Side-chain swaps in a minibinder against a DUF3225 protein

The target is a bacterial DUF3225 domain-containing protein, and the sequence shown may be just one domain of it.

Target sequence: MIKHQSGMRFGWWLVIALLVSSAWSTTPVAAQVEKTGPAAEIRALLDAQGAAWNLGDIDGYMAGYWESEKTTFSGASGVSRGWQSIRDRYHLKYPDRATMGTLVFSNVEITELAADAALVLGHWQLERASGPVGGVFSVVLRKFPEGWRIIHDHTSVVQ

Its site combines a helical face (S85, D88, R89, H91, L92, K93), strand residues V79 and S80, and loop residues A76, S77, G78 and P95. All structures and outcomes here are a structural model's predictions, plausible but untested by experiment.

Starting minibinder, 88 residues: SSSGVSEEEMAELVALFYLEDPEVLYNPEAFKEFLRRKIASGELSEEQREIAREMLKIAEAMSTSQYFDWMKKLVAGARKLIAEAKAQ

Predicted starting complex, target first:
Amino acid sequence: MIKHQSGMRFGWWLVIALLVSSAWSTTPVAAQVEKTGPAAEIRALLDAQGAAWNLGDIDGYMAGYWESEKTTFSGASGVSRGWQSIRDRYHLKYPDRATMGTLVFSNVEITELAADAALVLGHWQLERASGPVGGVFSVVLRKFPEGWRIIHDHTSVVQ
Amino acid sequence: SSSGVSEEEMAELVALFYLEDPEVLYNPEAFKEFLRRKIASGELSEEQREIAREMLKIAEAMSTSQYFDWMKKLVAGARKLIAEAKAQ
């Protein structure tokens, strides 16, 4: 009668260790992190702004900004102060769908400065029949009870 | 109007400013400073300087909201004049 000489085994311990090791692979955690948190909420804000712009809805685009006299926008012509002034500037500069074009954001980088503050860097482009125009932007956001809002916007144009 | 400067005359001057630097039109403080520089410069004819002085007086009396309503009309007129000139 020939029997196996290794009646005592360490094998069940190794099988458990390998299964535990496999179960800790990173895929499920990474997917959940990308769907929640400040960066995801801020990306949703930018997406909502782009969607509003691309429907010709400047006031819907402006909903991403803090509705305050303290909100600021800066660019080549200086500093605009107050949500209403920034809104009026957009309506003057972009009187119709042809001048608004199709807004595309790219190379978006989100830095969480605090639990309720963030910096976003990115590129913007308007695709228009008259030819594209675009540049870079930086925005500072705060989280209010109603959600994340842009409190400062610096936008430049690249020829 | 009481000054004798028409909206059409203002739009013609705004067309020249738009061709030079349209961004100054989108900020009321930038526009007022731009007008002060143009009035002082000697680049304007005497007729254009009088129009610019009247525009500065109007802009200085306006709220921000009134400025944008006013400039929206002038920029629309200016864009039309520029487009008509290019079609020639």
């Amino acid at each position: 009668m020939i029997k196996h000489q290794s009646g005592m085994r360490f094998g069940w311990w190794l099988v458990i260790a390998l299964l535990v090791s496999s179960a800790w692979s990173t895929t499920p955690v990474a997917a959940q992190v990308e769907k929640t948190g400040p960066a995801a909420e801020i990306r949703a804000l930018l997406d909502a702004q782009g969607a509003a712009w691309n429907l010709g809805d400047i006031d819907g685009y402006m909903a991403g900004y803090w509705e305050s006299e303290k909100t600021t926008f800066s660019g080549a012509s200086g500093v605009s102060r107050g949500w209403q002034s920034i809104r009026d500037r957009y309506h003057l500069k972009y009187p119709d769908r042809a001048t608004m074009g199709t807004l595309v954001f790219s190379n978006v980088e989100i830095t969480e400065l605090a639990a309720d503050a963030a910096l976003v860097l990115g590129h913007w482009q308007l695709e228009r029949a008259s030819g594209p125009v675009g540049g870079v932007f930086s925005v500072v956001l705060r989280k209010f009870p109603e959600g994340w809002r842009i409190i400062h916007d610096h936008t430049s144009v690249v020829q | 109007s009481s000054s004798g400067v028409s909206e059409e005359e203002m739009a013609e001057l705004v067309a020249l400013f738009y061709l030079e630097d349209p961004e100054v039109l989108y900020n009321p403080e930038a526009f007022k400073e731009f007008l002060r520089r143009k009035i002082a410069s000697g680049e304007l004819s005497e007729e254009q300087r009088e129009i610019a002085r009247e525009m500065l007086k109007i802009a200085e009396a306006m709220s921000t909201s009134q400025y944008f309503d006013w400039m929206k009309k002038l920029v629309a007129g200016a864009r039309k004049l520029i487009a008509e000139a290019k079609a020639q």

From the binder's helix 2, E23 forms salt bridges with target R89 and K93, and Y26 lies against target R89, L92 and K93. Binder N27 hydrogen-bonds to the backbone of target V79, and binder A30 rests on target S77. From helix 5, F68, M71, K72 and V75 surround target L92, while binder R79 reaches target K93 and P95. Swaps always name binder residues, and each mutant is built on the running best.

Mutant 1. Given T64D+V75L, predicted binding rises. Both swaps sit in helix 5. T64 only brushes target S85, whereas D64 hydrogen-bonds to it. L75 keeps the contact with target L92, and leucine generally suits a helix better than valine. Nearby, binder F68 shifts from target R89 to S85, binder K72 eases off target L92, and binder R79 moves its hydrogen bond from the backbone of target K93 to that of L92. Either swap could explain the gain, and both enter the running best.

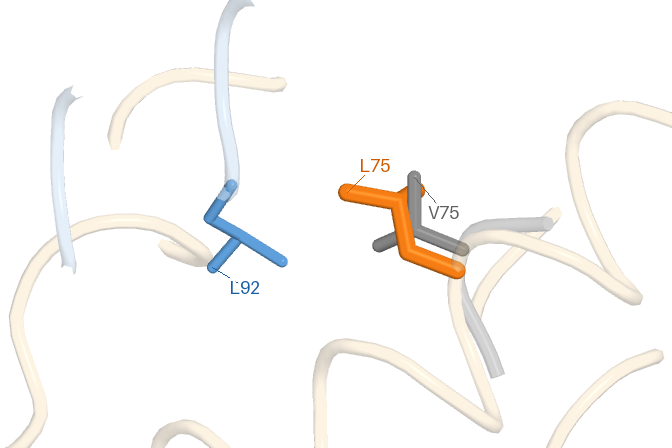
V75L beside target L92, with the old side chain gray, the new one orange and the target blue. Dashes in these pictures mark polar contacts in a single prediction; the text follows the consensus of the predictions, so the two can differ.

Mutant 2. After P22E+K72M, the binder is predicted to hold the target more tightly than the running best does. In helix 2, P22 has no lasting contact, and E22 just grazes target K93. K72 only skims target L92, but M72 nestles against both H91 and L92. An uncharged, flexible chain plausibly suits that patch, though its share is not isolated. Both swaps are carried forward.

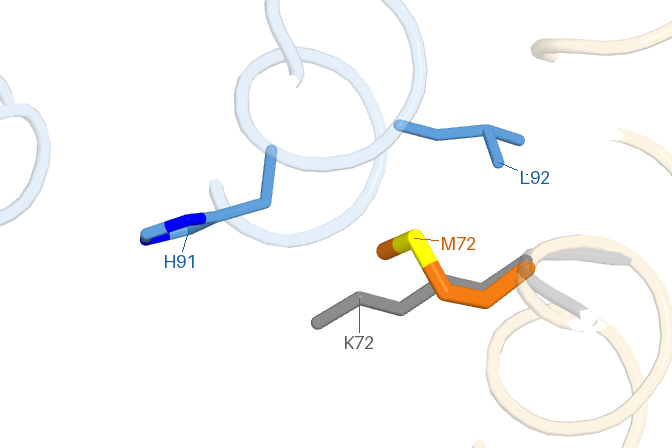
K72M with target H91 and L92.

Mutant 3. E23Q+L25K appears highly detrimental to predicted binding. E23 pairs with target R89 and K93 and makes a backbone hydrogen bond to target S77. Neutral Q23 cannot form salt bridges, and the binder adopts another pose, leaving it faintly touching target R87 and H91. Position 25 skims target L92 either way, so the lost charge is the likelier cause.

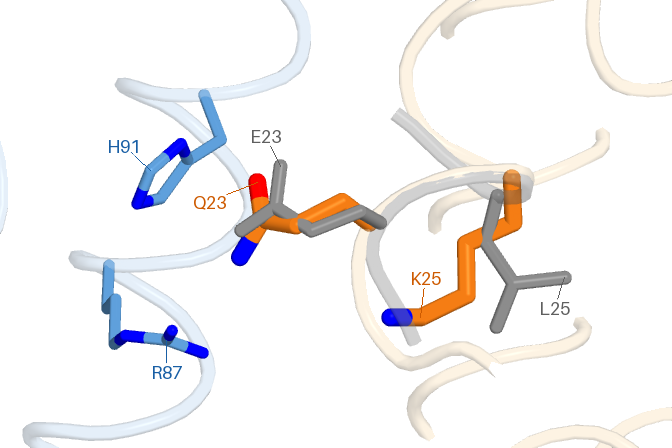
E23Q+L25K near target R87 and H91, with the old binder laid onto the new pose.

Mutant 4. Computed binding drops with E50D+M71I. Position 50, in helix 4, has no persistent target contact before or after, and I71 meets target L92 as M71 does. The contacts leave the drop unexplained, though isoleucine, branched next to the backbone, may fit helix 5 less comfortably.

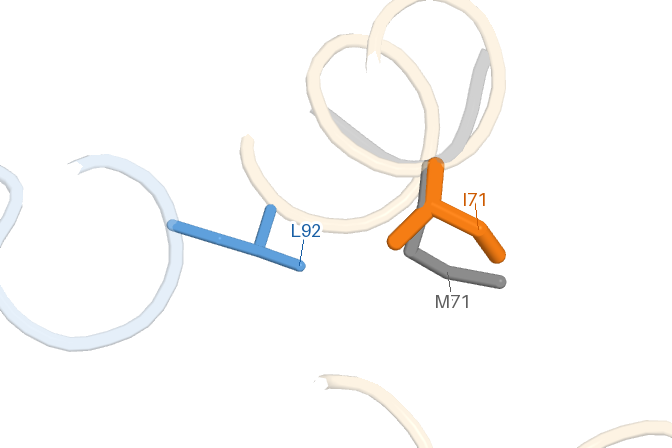
M71I beside target L92.

Mutant 5. After F68L+L75P, the modelled hold is far looser than that of the running best. F68 ordinarily covers target S85, D88 and L92, and L75 adjoins L92, but this mutant cannot be placed reliably on the target. Proline lacks a backbone hydrogen-bond donor and probably disrupts helix 5, which obscures any cost of losing the ring.

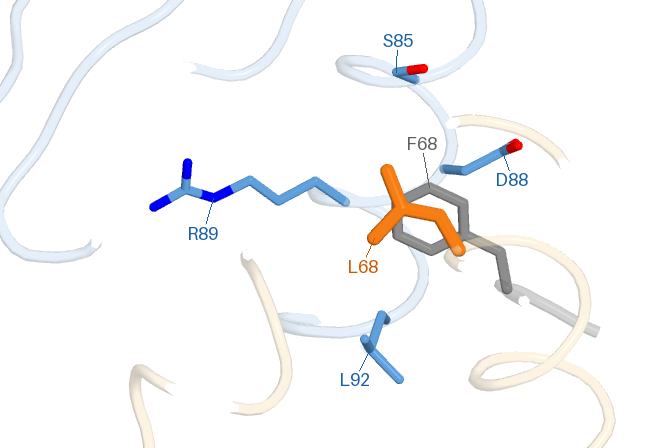
F68L with target S85, D88, R89 and L92.

Mutant 6. V24M+F68I appears very damaging to predicted binding. M24 loses valine's light touch on target S77, and I68 reaches target D88 and L92 but not S85. Hydrogen bonds from binder E23, N27 and D64 also disappear, outweighing, it seems, a new salt bridge from binder E22 to target K93. Hydrophobicity alone may not suffice at 68.

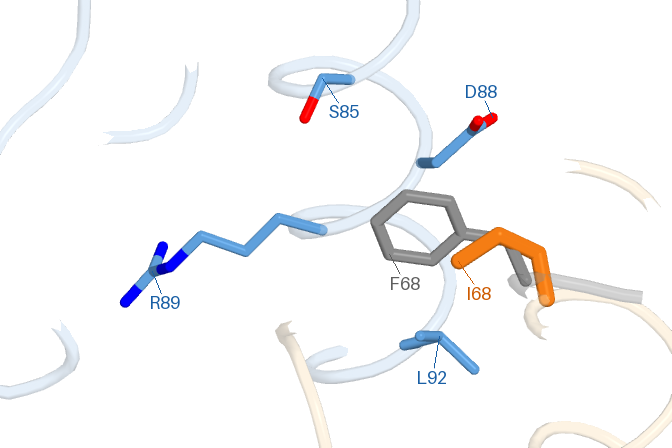
F68I with target S85, D88, R89 and L92.

Mutant 7. Given M72R+L75I, expected binding falls steeply. R72 keeps target L92 but gives up H91. I75 still meets target L92, while binder R79 returns its hydrogen bond to the backbone of target K93. The added charge or the altered branching could be unsettling the cluster around L92, and this mutant cannot separate them.

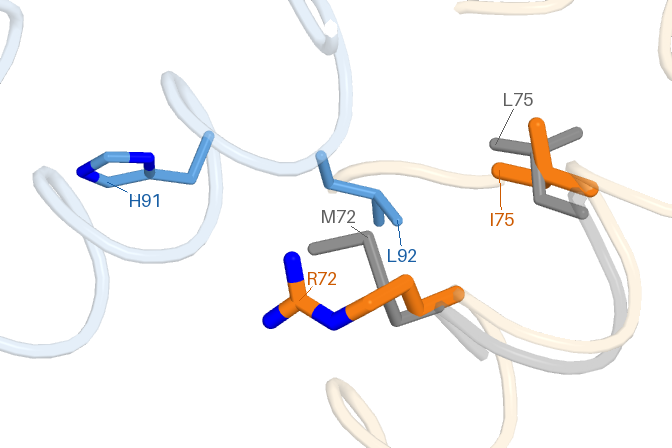
M72R+L75I with target H91 and L92.

Mutant 8. With E22L+E23D, the predicted grip is much weaker than in the running best. The pose changes, and position 22 drifts from the edge of target K93 to the edge of Q84 and R87. D23 keeps the negative charge yet holds no lasting contact. Aspartate is one carbon shorter, so reach may matter in pairing with target R89 and K93.

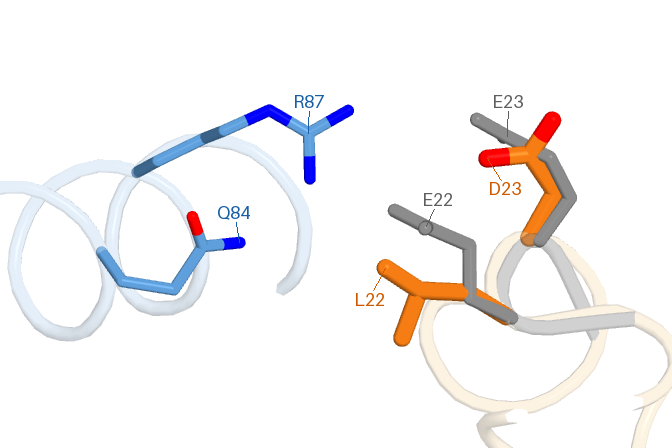
E22L+E23D near target Q84 and R87, with the old binder laid onto the new pose.

Mutant 9. V24L+F68Y appears inconsequential for predicted binding. Y68 covers target S85, D88 and L92 as phenylalanine does, and adds R89, presumably because the same flat ring remains. L24 leaves target S77, binder N27 settles against it, and binder D64 loses its hydrogen bond to target S85. Neither swap is kept.

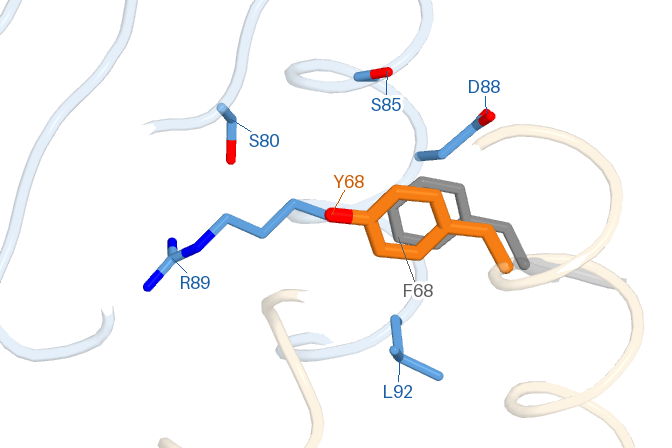
F68Y with target S80, S85, D88, R89 and L92.

Mutant 10. Modelled binding declines with F68E+M72F. In a different pose, E68 leaves target S85 and D88, stays on L92 and forms salt bridges with R89 and K93, the usual partners of binder E23. F72 trades target H91 for S85 and R89 while keeping L92. These attractive new contacts apparently do not repay the loss of the earlier arrangement.

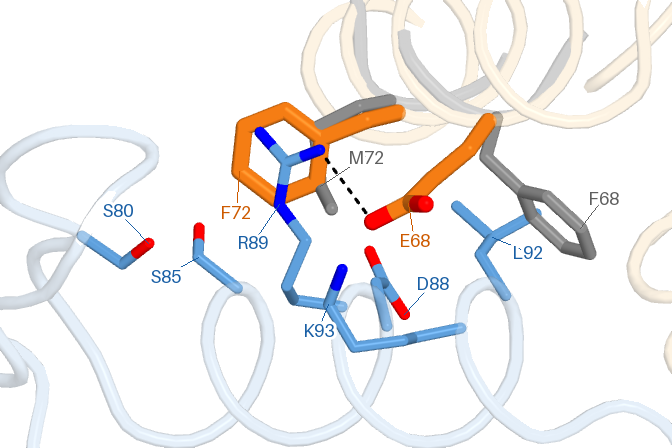
F68E+M72F with target S80, S85, D88, R89, L92 and K93, with the old binder laid onto the new pose.

Mutant 11. After L25Q+F68H, the binder is expected to hold far more loosely than the running best. Q25 grazes target L92 much as leucine does. H68 retains target D88 and L92 but loses S85, as does binder D64, and binder M72 lets go of target H91. Histidine's smaller, more polar ring may fill this space poorly.

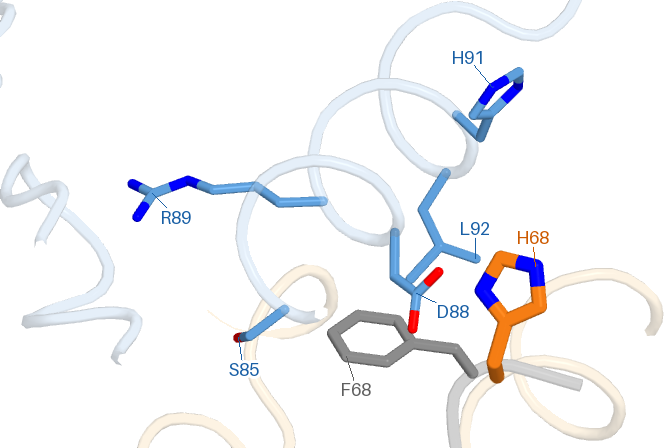
F68H with target S85, D88, R89, H91 and L92.

Mutant 12. G4S+G77A appears neutral for computed binding. Binder position 4 lies in a loop and binder position 77 in helix 5, and neither engages the target consistently before or after. Alanine usually stabilizes a helix relative to glycine, but no benefit shows, and the running best stands.

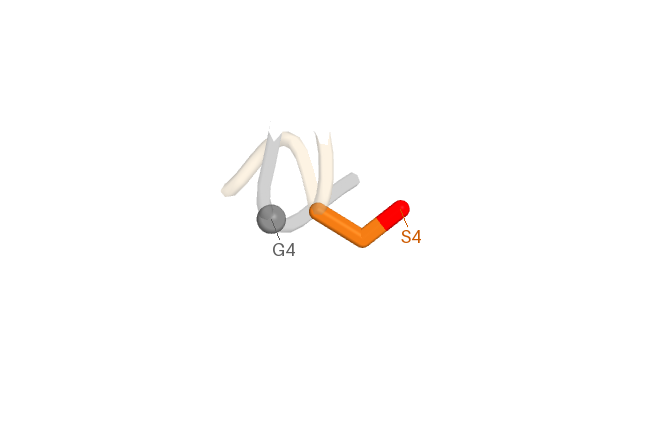
G4S, with no target residue close enough to draw.

Mutant 13. Given E22M+D64K, predicted binding drops sharply. The pose shifts, taking position 22 from target K93 to the fringe of Q84 and R87. K64 loses the hydrogen bond to target S85 and only brushes D96. Mutant 9 tolerates losing that bond, so the likelier trouble is a more positive binder facing target R89 and K93.

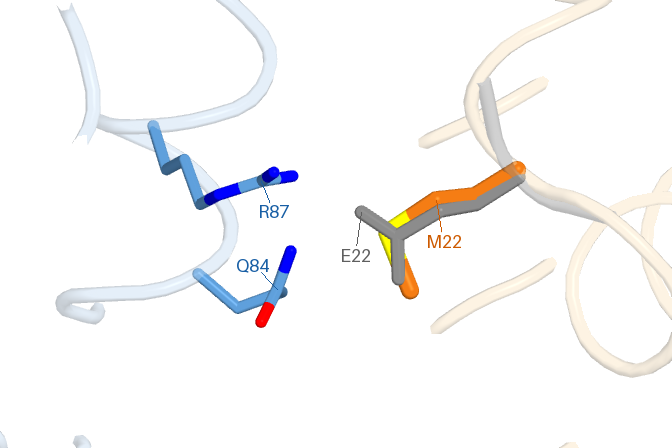
E22M near target Q84 and R87, with the old binder laid onto the new pose.

Mutant 14. With E23K+F68H, the modelled hold is much looser than that of the running best. K23 brings positive charge where target R89 and K93 would likely repel it, and it keeps no contact. In the resulting new pose, H68 touches only target L92, hydrogen-bonding to its backbone. Both swaps may contribute.

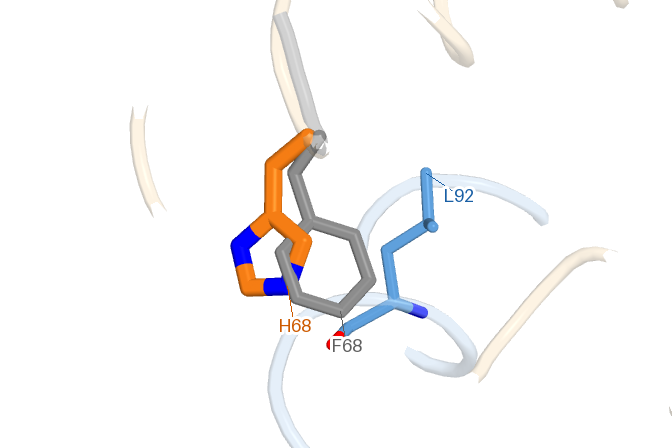
F68H beside target L92, with the old binder laid onto the new pose.

Mutant 15. A30V+M72R appears to make little difference to predicted binding. In helix 3, V30 only skims target S77 and G78, where A30 rests on S77. R72 loses target H91 and scarcely reaches L92, and binder D64 releases target S85. However, binder E23 and N27 gain hydrogen bonds to target S77, and E23 also meets target A76. Either these gains offset the arginine, or L75I is the main problem in mutant 7. Neither swap is kept.

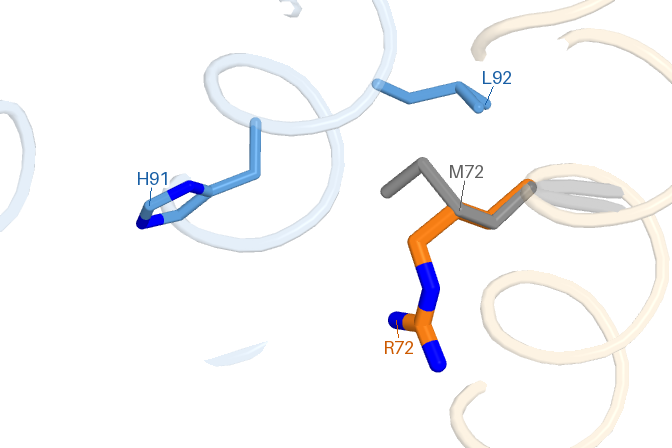
M72R with target H91 and L92.

Mutant 16. Expected binding falls with E22D+F68N. D22 stays at the edge of target K93, like glutamate. Small, polar N68 keeps only target D88, losing S85 and L92, and binder D64 loses its bond to target S85. The missing ring is the more probable cause.

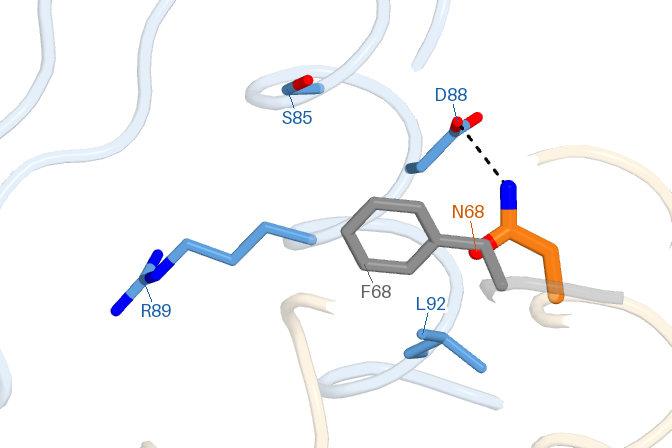
F68N with target S85, D88, R89 and L92.

The best design overall is mutant 2, carrying P22E+T64D+K72M+V75L. It is predicted to bind better than the start, with a confidently modelled interface.

Final sequence: SSSGVSEEEMAELVALFYLEDEEVLYNPEAFKEFLRRKIASGELSEEQREIAREMLKIAEAMSDSQYFDWMMKLLAGARKLIAEAKAQ

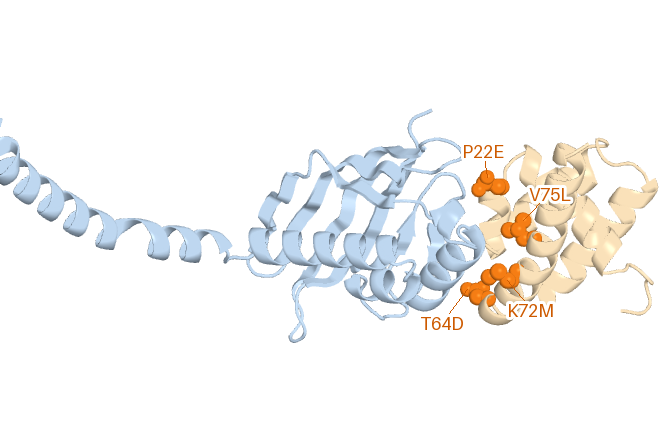
The final complex, with the target pale blue, the binder pale orange and side chains that differ from the start as orange spheres.

Because swaps come in pairs, preferences at single positions are inferences. The predictions favor a hydrophobic cluster around target L92: a large aromatic at binder position 68 (phenylalanine, with tyrosine tolerated), methionine at 71 and 72, and leucine at 75. They also favor glutamate at 23, long and negative enough to pair with target R89 and K93. Every mutant replacing it changes pose and fares far worse.

Binder Y26, N27, A30 and R79 complete the modelled interface but are not tested with a swap that isolates their role. D64 offers a hydrogen bond to target S85 that seems dispensable. The predictions argue against smaller or charged residues at 68, isoleucine or proline in the helix 5 cluster, and trading away the acidic side chains at 22, 23 and 64 for hydrophobic or positive ones.